The starting design is an 87-residue helical minibinder set against a DUF2283 domain-containing protein from the TACK group. The target sequence shown may be one domain of that protein.

Target: MKVELDLERDILHIKIGDAAAKGLIKMSEDLYFEVDEGGGIVGIQLRNAKRHIVEGVAHRIKKLVEESDAIDEDKER

Starting design: LSAAANLFWTIIIEAAKNGPDEVAKLLLENYEEFVKTLAKQLGEEPSEKEIKKEKEVLEEAVEKLMEAKGGDEEEYEKIIDEALKKL

Predicted starting complex, target first:
């Protein structure tokens, strides 16, 4: 199992198994799973890795701060 | 969270929400190794104590996310937000 960040392509690669990947399944906008012939997951690719470092979990924290700074929703309903 | 941790939290959370439970669990089992490896590549040196705390918090969050599969996005956001507050 290996973890490699390719900053030139901005992709985080995680290799789970030894089998060669035969295809990719898109899990979300930037997240792909590598699969083998049997449909087993053998790897993970996270594209736009730098953006995810900044925007992923930190974005959720930023949203919480913005909600605290603003009056809760304009109206209850 | 360190930059390395942010990347792995993103991947693990998405796997717990939409992917096979087995992938999320595998990533969690190797969280410390993955974070240490990626942190070195990024020039970061998170402490073992920080990494272990992050793993413990994430494990609890992942269990809740897997139980909430098929739920709405607001429930997922609350689970993640509560986890982040524990750090």
């Amino acid at each position: 199992m290996k973890v490699e960040l390719d900053l030139e392509r901005d992709i985080l690669h995680i290799k789970i198994g030894d089998a060669a990947a035969k295809g990719l399944i898109k899990m979300s906008e930037d997240l792909y799973f590598e699969v083998d012939e049997g449909g087993g997951i053998v790897g993970i690719q996270l594209r736009n890795a730098k953006r995810h470092i900044v925007e992923g979990v930190a974005h959720r924290i930023k949203k919480l701060v913005e909600e605290s700074d603003a009056i809760d929703e304009d109206k209850e309903r | 969270l360190s930059a390395a941790a942010n990347l792995f939290w993103t991947i693990i959370i998405e796997a717990a929400k939409n992917g096979p439970d087995e992938v999320a669990k595998l990533l969690l089992e190797n969280y410390e190794e993955f974070v240490k490896t990626l942190a070195k590549q990024l020039g970061e040196e998170p402490s073992e104590k920080e990494i272990k705390k992050e793993k413990e918090v994430l494990e609890e969050a992942v269990e809740k996310l897997m139980e909430a599969k098929g739920g709405d996005e607001e429930e997922y956001e609350k689970i993640i937000d509560e986890a982040l507050k524990k750090l």

Every structure and binding verdict here comes from computation, not from experiment.

Binder helix 1 lays L7, F8 and I11 against a hydrophobic surface that includes target strand residues L12, I14, I44 and L46, along with I53 on a target helix. Binder helix 2 covers target M1, V3 and L5, and its Q41 hydrogen-bonds to the target backbone there. From helix 4, binder L84 meets target V57 and I61.

## Variant 1

Problem: How does the starting design respond to G19→M + Q41→E, in the loop after helix 1 and in helix 2?

Solution: Predicted binding is weaker, and the starting design remains the current lead. Binder G19 only grazes target M27, while Q41 hydrogen-bonds to the backbone of target V3 and L5. The variant cannot be placed reliably. Glutamate lacks glutamine's hydrogen-bond donor and methionine restricts a loop more than glycine does, so either could be responsible.

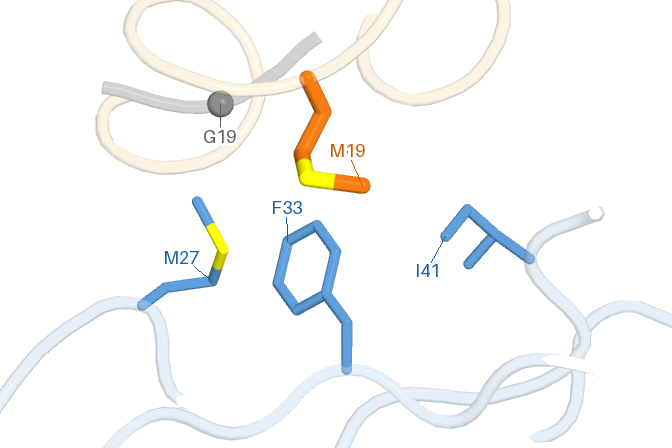
G19→M, with the old residue in gray, the new one in orange, and target M27, F33 and I41 in blue. Each close-up shows one of several predicted models, with close polar atoms joined by dashes; only those that persist from model to model count as bonds in the text.

## Variant 2

Problem: What follows from L1→F + F34→W + E73→I, at the N-terminus and in helices 2 and 4?

Solution: This is a poorer predicted binder and is set aside. In the current lead, L1 rests on target V57, F34 covers target M1, V3 and I14, and E73 makes no lasting contact. No dependable bound arrangement emerges afterward. Tryptophan may be too bulky at position 34, though its effect is not isolated.

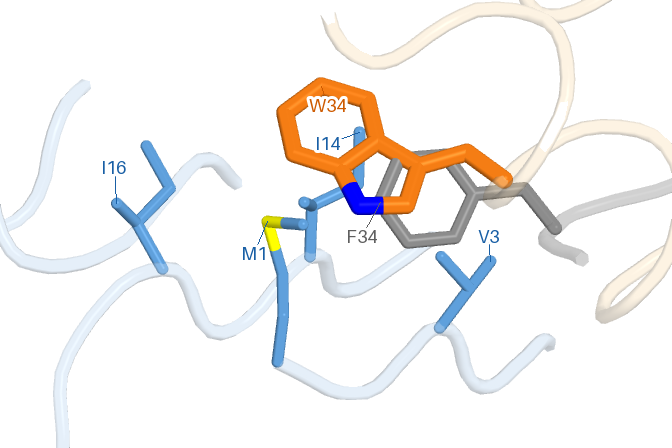
F34→W beside target M1, V3, I14 and I16.

## Variant 3

Problem: What does E14→W alone do in helix 1?

Solution: The variant is predicted to bind worse, so E14 stays. The glutamate lies against target L31, and with tryptophan the binder's placement becomes uncertain. Although target L31 is hydrophobic, a rigid indole may not fit where a flexible chain can turn its charge toward water.

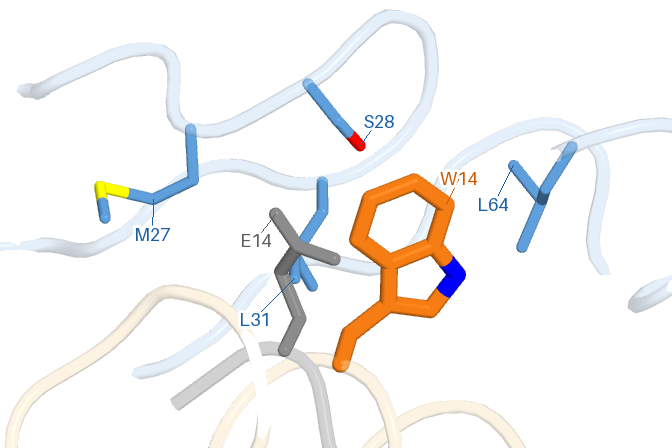
E14→W with target M27, S28, L31 and L64.

## Variant 4

Problem: How does L7→T + N30→S + F34→W, spanning helices 1 and 2, fare?

Solution: Predicted binding is weaker, and nothing is kept. Binder L7 contacts target L12 and I53, and N30 and F34 both meet target M1. The variant has no trustworthy docked position. Two side chains shrink to small polar ones, which could cost packing. Both variants carrying W34 fall behind, but neither tests it alone.

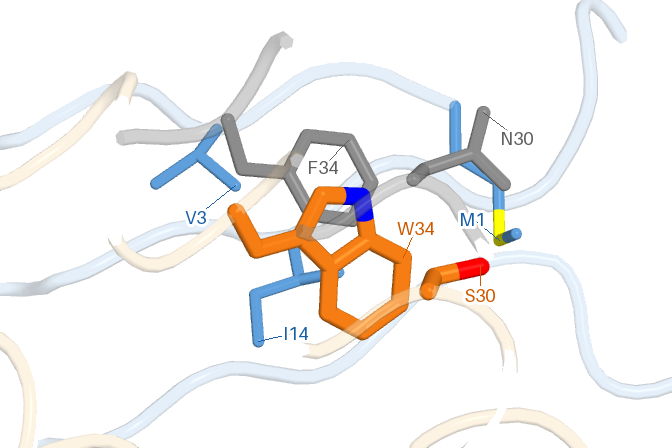
F34→W and N30→S near target M1, V3 and I14.

## Variant 5

Problem: What is the effect of A3→F + I80→V + L84→F, in helices 1 and 4?

Solution: Predicted binding is about the same, and the current lead stands. Binder F3 reaches target I53 and V57, where alanine only brushes I53. Position 84 moves from target V57 and I61 to R60, adding a backbone hydrogen bond, and binder D81 gains a salt bridge to target K63. Meanwhile, position 80 loses its faint touch on target R60 and binder I11 leaves target I44. Gains and losses may cancel.

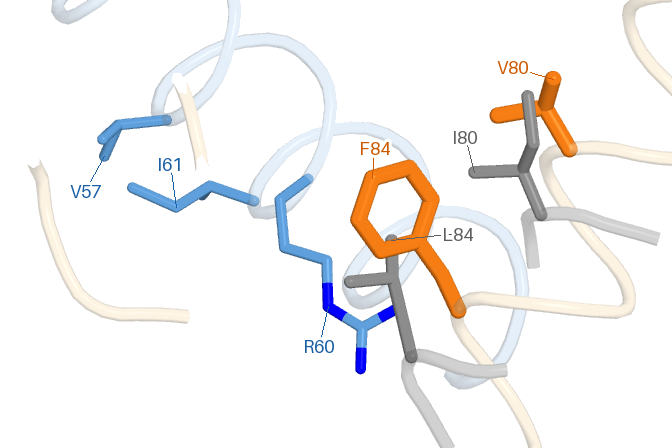
L84→F and I80→V with target V57, R60 and I61.

## Variant 6

Problem: What happens with I11→T + N18→L, both in helix 1?

Solution: This is a better predicted binder and becomes the current lead. Binder L18 settles against target M27, which asparagine scarcely reaches, making a plausible hydrophobic match. Binder I11 presses on target L12, L31, I44 and L46, whereas T11 only skims that patch.

The smaller residue may let the helix reseat. Binder T10 gains target L46, L7 trades target L12 for L5, and N6 hydrogen-bonds to the backbone of target V57. Binder V23 loses target F33, and Q41 loses its bond to target V3. Neither substitution can take sole credit.

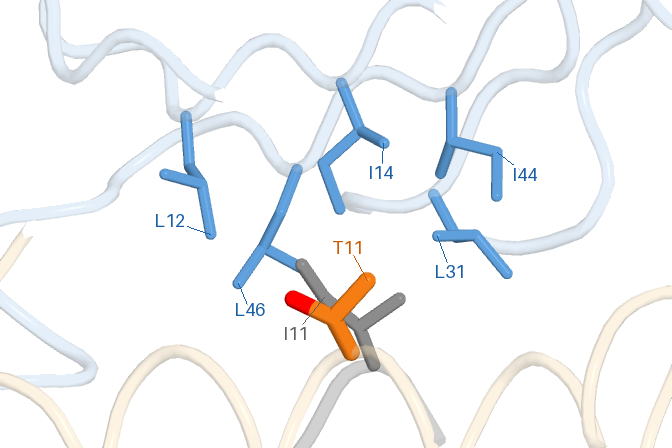
I11→T among target L12, I14, L31, I44 and L46.

## Variant 7

Problem: How does L7→V + W9→L, also in helix 1, compare with the current lead?

Solution: It is predicted to bind far worse and is dropped. Binder L7 nestles among target L5, A49 and I53, while W9 has only slight contact with target V57. The variant finds no convincing placement. Valine's shorter reach and lower helix propensity are a likely cause, though losing tryptophan may also matter.

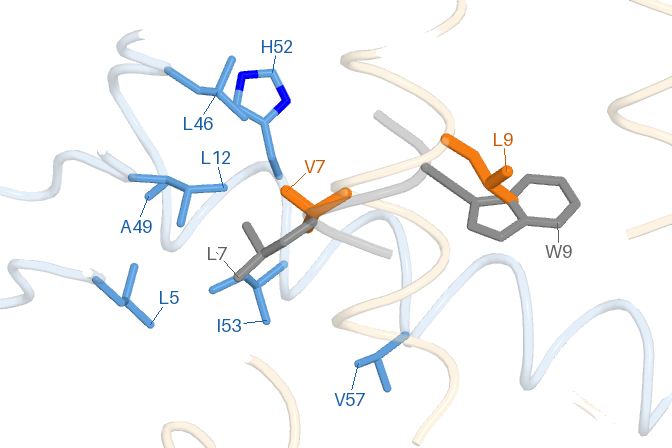
L7→V and W9→L with target residues including L5, A49, I53 and V57.

## Variant 8

Problem: What comes of L1→M + N6→E + L84→F, at the N-terminus and in helices 1 and 4?

Solution: Predicted binding is stronger, and all three carry forward. Binder E6 stays against target G56 and exchanges asparagine's hydrogen bond to target V57 for packing there and a salt bridge with target R60. Position 84 shifts from target V57 and A58 to R60, while position 1 gives up a marginal contact with target V57.

Elsewhere, binder D81 pairs with target K63, V23 meets target I41, and K85 meets target E67. Charge pairing with this basic face of the target helix plausibly helps.

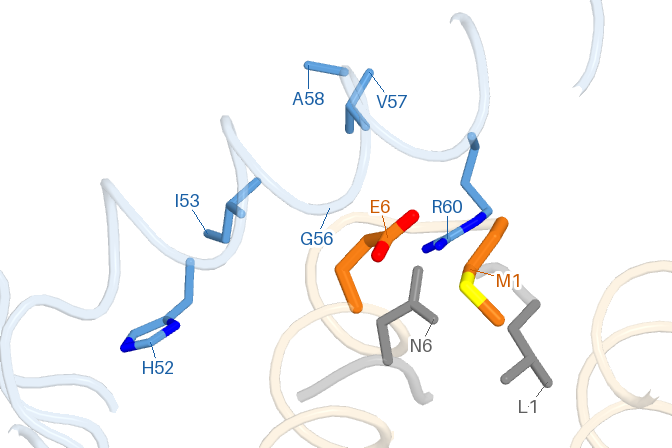
N6→E and L1→M near target G56, V57 and R60.

## Variant 9

Problem: What does F34→I do by itself in helix 2?

Solution: The variant is predicted to bind better and takes over as the current lead. Isoleucine keeps target M1 and V3 but gives up the ring's contact with target K2. Binder L7 regains target L12 and L27 gains target M1, although K85 leaves target E67. A more compact side chain probably lets its neighbors sit closer.

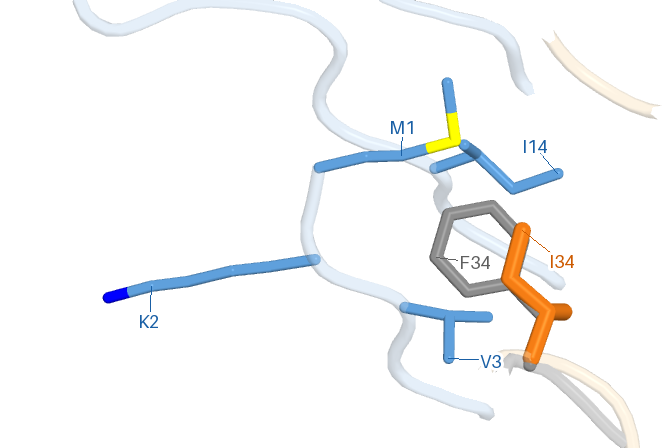
F34→I beside target M1, K2, V3 and I14.

## Variant 10

Problem: Does L42→I, late in helix 2, make a difference?

Solution: Predicted binding is essentially unchanged, and L42 is retained. Leucine rests on target L5, whereas its isomer only grazes it. Loosening this one contact appears tolerable when size and hydrophobicity are preserved.

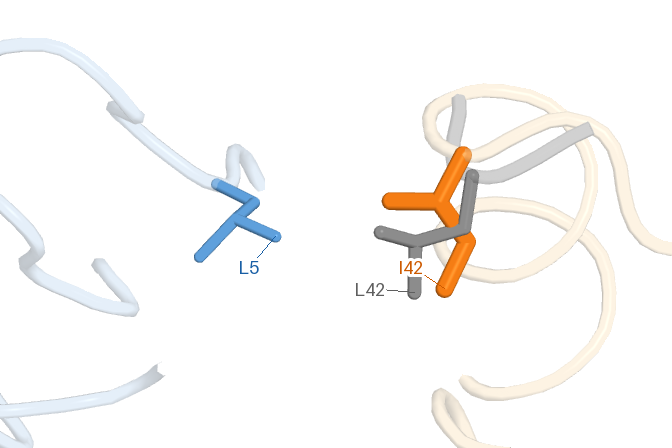
L42→I next to target L5.

## Variant 11

Problem: What about M1→V + L42→V, at the binder's N-terminus and in helix 2?

Solution: The result is a far poorer predicted binder, which is discarded. In the current lead, binder M1 now lies against target R60, and valine does too. V42 hardly reaches target L5, binder A3 loses target I53, and T37 loses target V3. Since I42 loosens the same L5 contact without penalty, that change alone does not explain the drop. A wider shift of both helices may contribute.

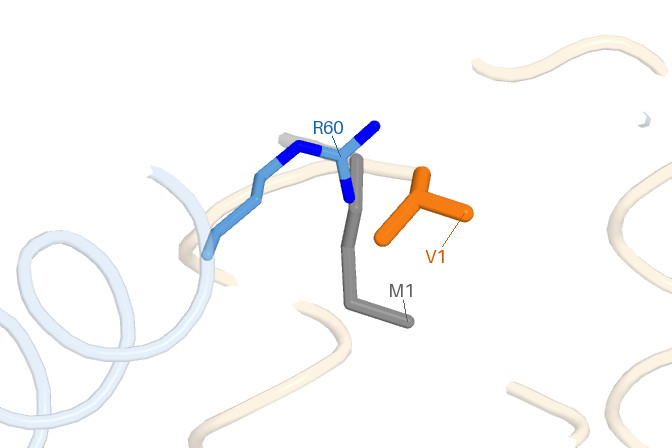
Binder M1→V next to target R60.

## Variant 12

Problem: How does G19→L + I34→F, in the loop and helix 2, turn out?

Solution: Predicted binding is much weaker, so G19 and I34 remain. Binder L19 engages target F33 and I44, where glycine lightly touches target M27 and F33. Binder A15 and L18 also gain target F33, and F34 recovers target K2. However, binder T10, V23 and L27 lose target L46, I41 and I44, respectively.

Added bulk seems to make local contacts at the expense of the wider fit. Variant 9 already counts against F34, while the share due to L19 is unknown.

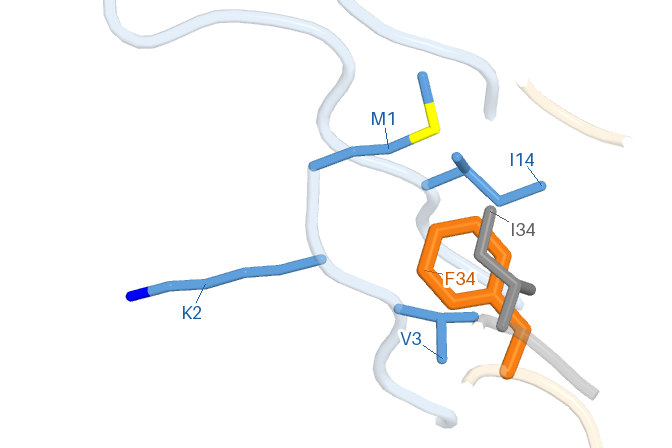
I34→F with target M1, K2, V3 and I14.

## Variant 13

Problem: What results from L18→V + P20→E, where helix 1 runs into the loop?

Solution: This variant is a better predicted binder and is adopted as the current lead. Binder V18 keeps leucine's contact with target M27. Proline sits on target I41, but E20 lies against target M27 and F33, presumably through its methylene groups. Binder V23 likewise moves from target I41 to F33, and L7 loses target L12. Removing proline may free the loop to resettle, though V18 could contribute too.

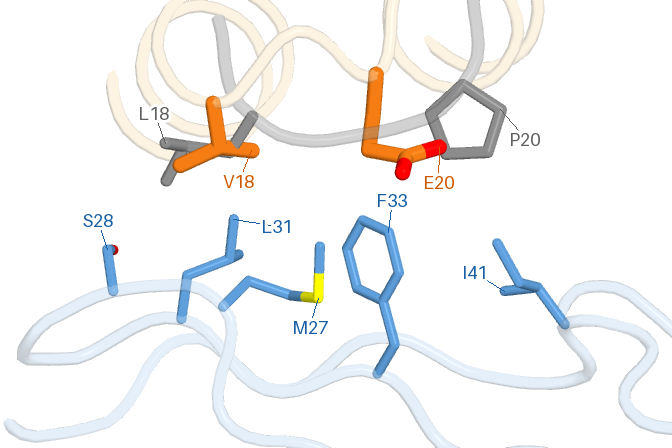
L18→V and P20→E near target M27, F33 and I41.

## Variant 14

Problem: How does helix 2 take L38→V?

Solution: The variant is predicted to bind about equally well, and the current lead keeps L38. Leucine contacts target V3 and L12, and valine contacts target V3 and L5. Binder Q41 gains packing against target L5 but loses a hydrogen bond to target V3, and L27 leaves target M1. The site seems to accept either aliphatic residue.

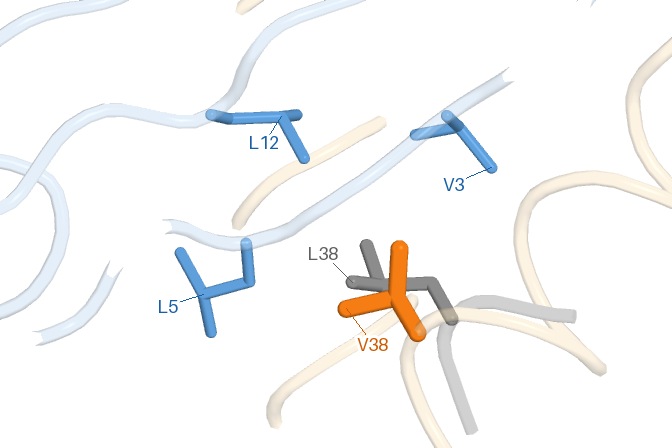
L38→V among target V3, L5 and L12.

## Variant 15

Problem: What is the outcome of L65→I + E77→M + F84→L, in helices 3 and 4?

Solution: Predicted binding is stronger, and all three enter the current lead. Binder M77 lies against target H59, which glutamate only brushes. L84 keeps phenylalanine's contact with target R60, and position 65 has no stable target contact either way. Flexible, nonpolar methionine against the histidine ring is the most visible explanation, but it is not tested separately.

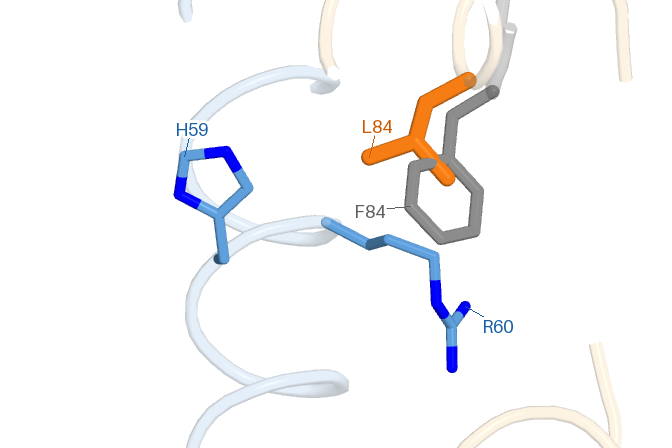
F84→L with target H59 and R60.

## Variant 16

Problem: Where does T11→I + K55→E, in helices 1 and 3, leave the design?

Solution: It is predicted to bind worse, and neither substitution is kept. Isoleucine turns threonine's light contacts with target L12, I14, I44 and L46 into firm ones, and binder V23 gains target I44. Position 55 stays off the interface. These contacts do not explain the decline. Together with variant 6, the result suggests a preference for T11, although a second substitution accompanies it each time.

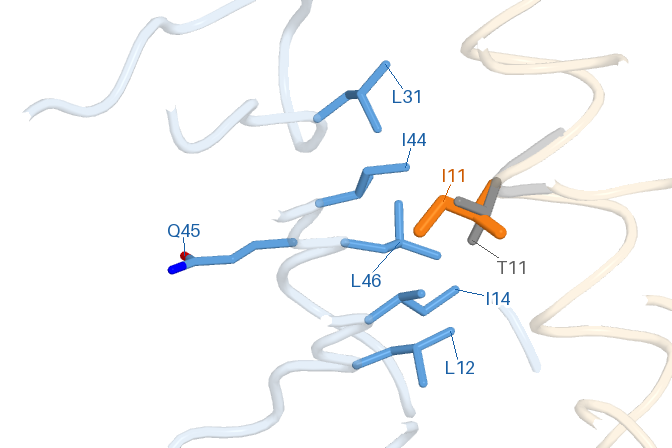
T11→I among target L12, I14, L31, I44, Q45 and L46.

## Variant 17

Problem: What does E20→H + L27→I + L42→Q, in the loop and helix 2, produce?

Solution: It produces a much poorer predicted binder, and the current lead holds. Beforehand, binder E20 contacts target M27 and F33, L27 spans target M1, I14 and I44, and L42 covers target L5. Afterward, the complex is too uncertain to read. Branching near the backbone at 27, polarity at 42 or the ring at 20 could each disturb the fit.

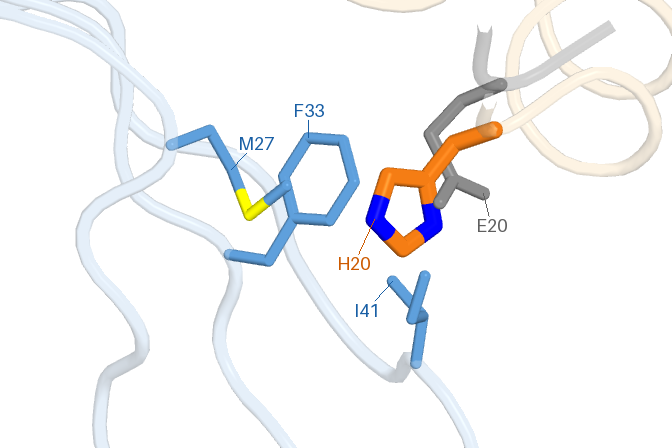
E20→H near target M27, F33 and I41.

## The resulting design

Variant 15 is the best overall, incorporating the steps taken in variants 6, 8, 9 and 13. It is predicted to bind far better than the starting design, with a confidently modelled interface. Its net substitutions are L1→M + N6→E + I11→T + N18→V + P20→E + F34→I + L65→I + E77→M, with position 84 back at leucine.

Final design: MSAAAELFWTTIIEAAKVGEDEVAKLLLENYEEIVKTLAKQLGEEPSEKEIKKEKEVLEEAVEKIMEAKGGDEEEYMKIIDEALKKL

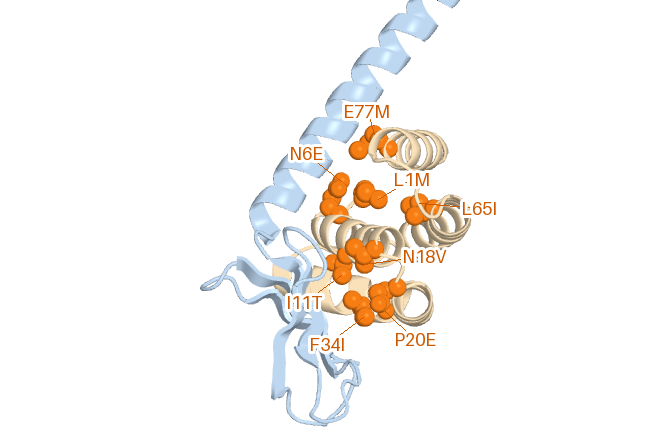
The final complex, with the target in pale blue, the binder in pale orange, and side chains that differ from the start as orange spheres.

## What this target wants

The predictions favor mostly medium-sized hydrophobic side chains over the target's strands. Binder L26, L27, I34, L38 and L42 cover the patch around target M1, V3, L5, L12 and I14, joined by L7 and F8, while Q41 offers an amide to the target backbone. The clearest single preference is isoleucine over phenylalanine at 34. I42 and V38 are each tolerated.

Along the target helix, the favored designs pair binder E6 with target R60 and binder D81 with target K63, supported by M77 on target H59 and L84 on target R60. They also carry a small threonine at 11, an aliphatic residue at 18 against target M27, and E20 beside target F33. These preferences are less certain because they come from combined substitutions.

The predictions argue against tryptophan at 14 and, more tentatively, against tryptophan at 34, shortening L7, enlarging G19, charging Q41, or putting valine or glutamine at 42. Extra bulk that adds contacts does not reliably strengthen predicted binding, and side chains that let both helix 1 and helix 2 settle appear to serve better.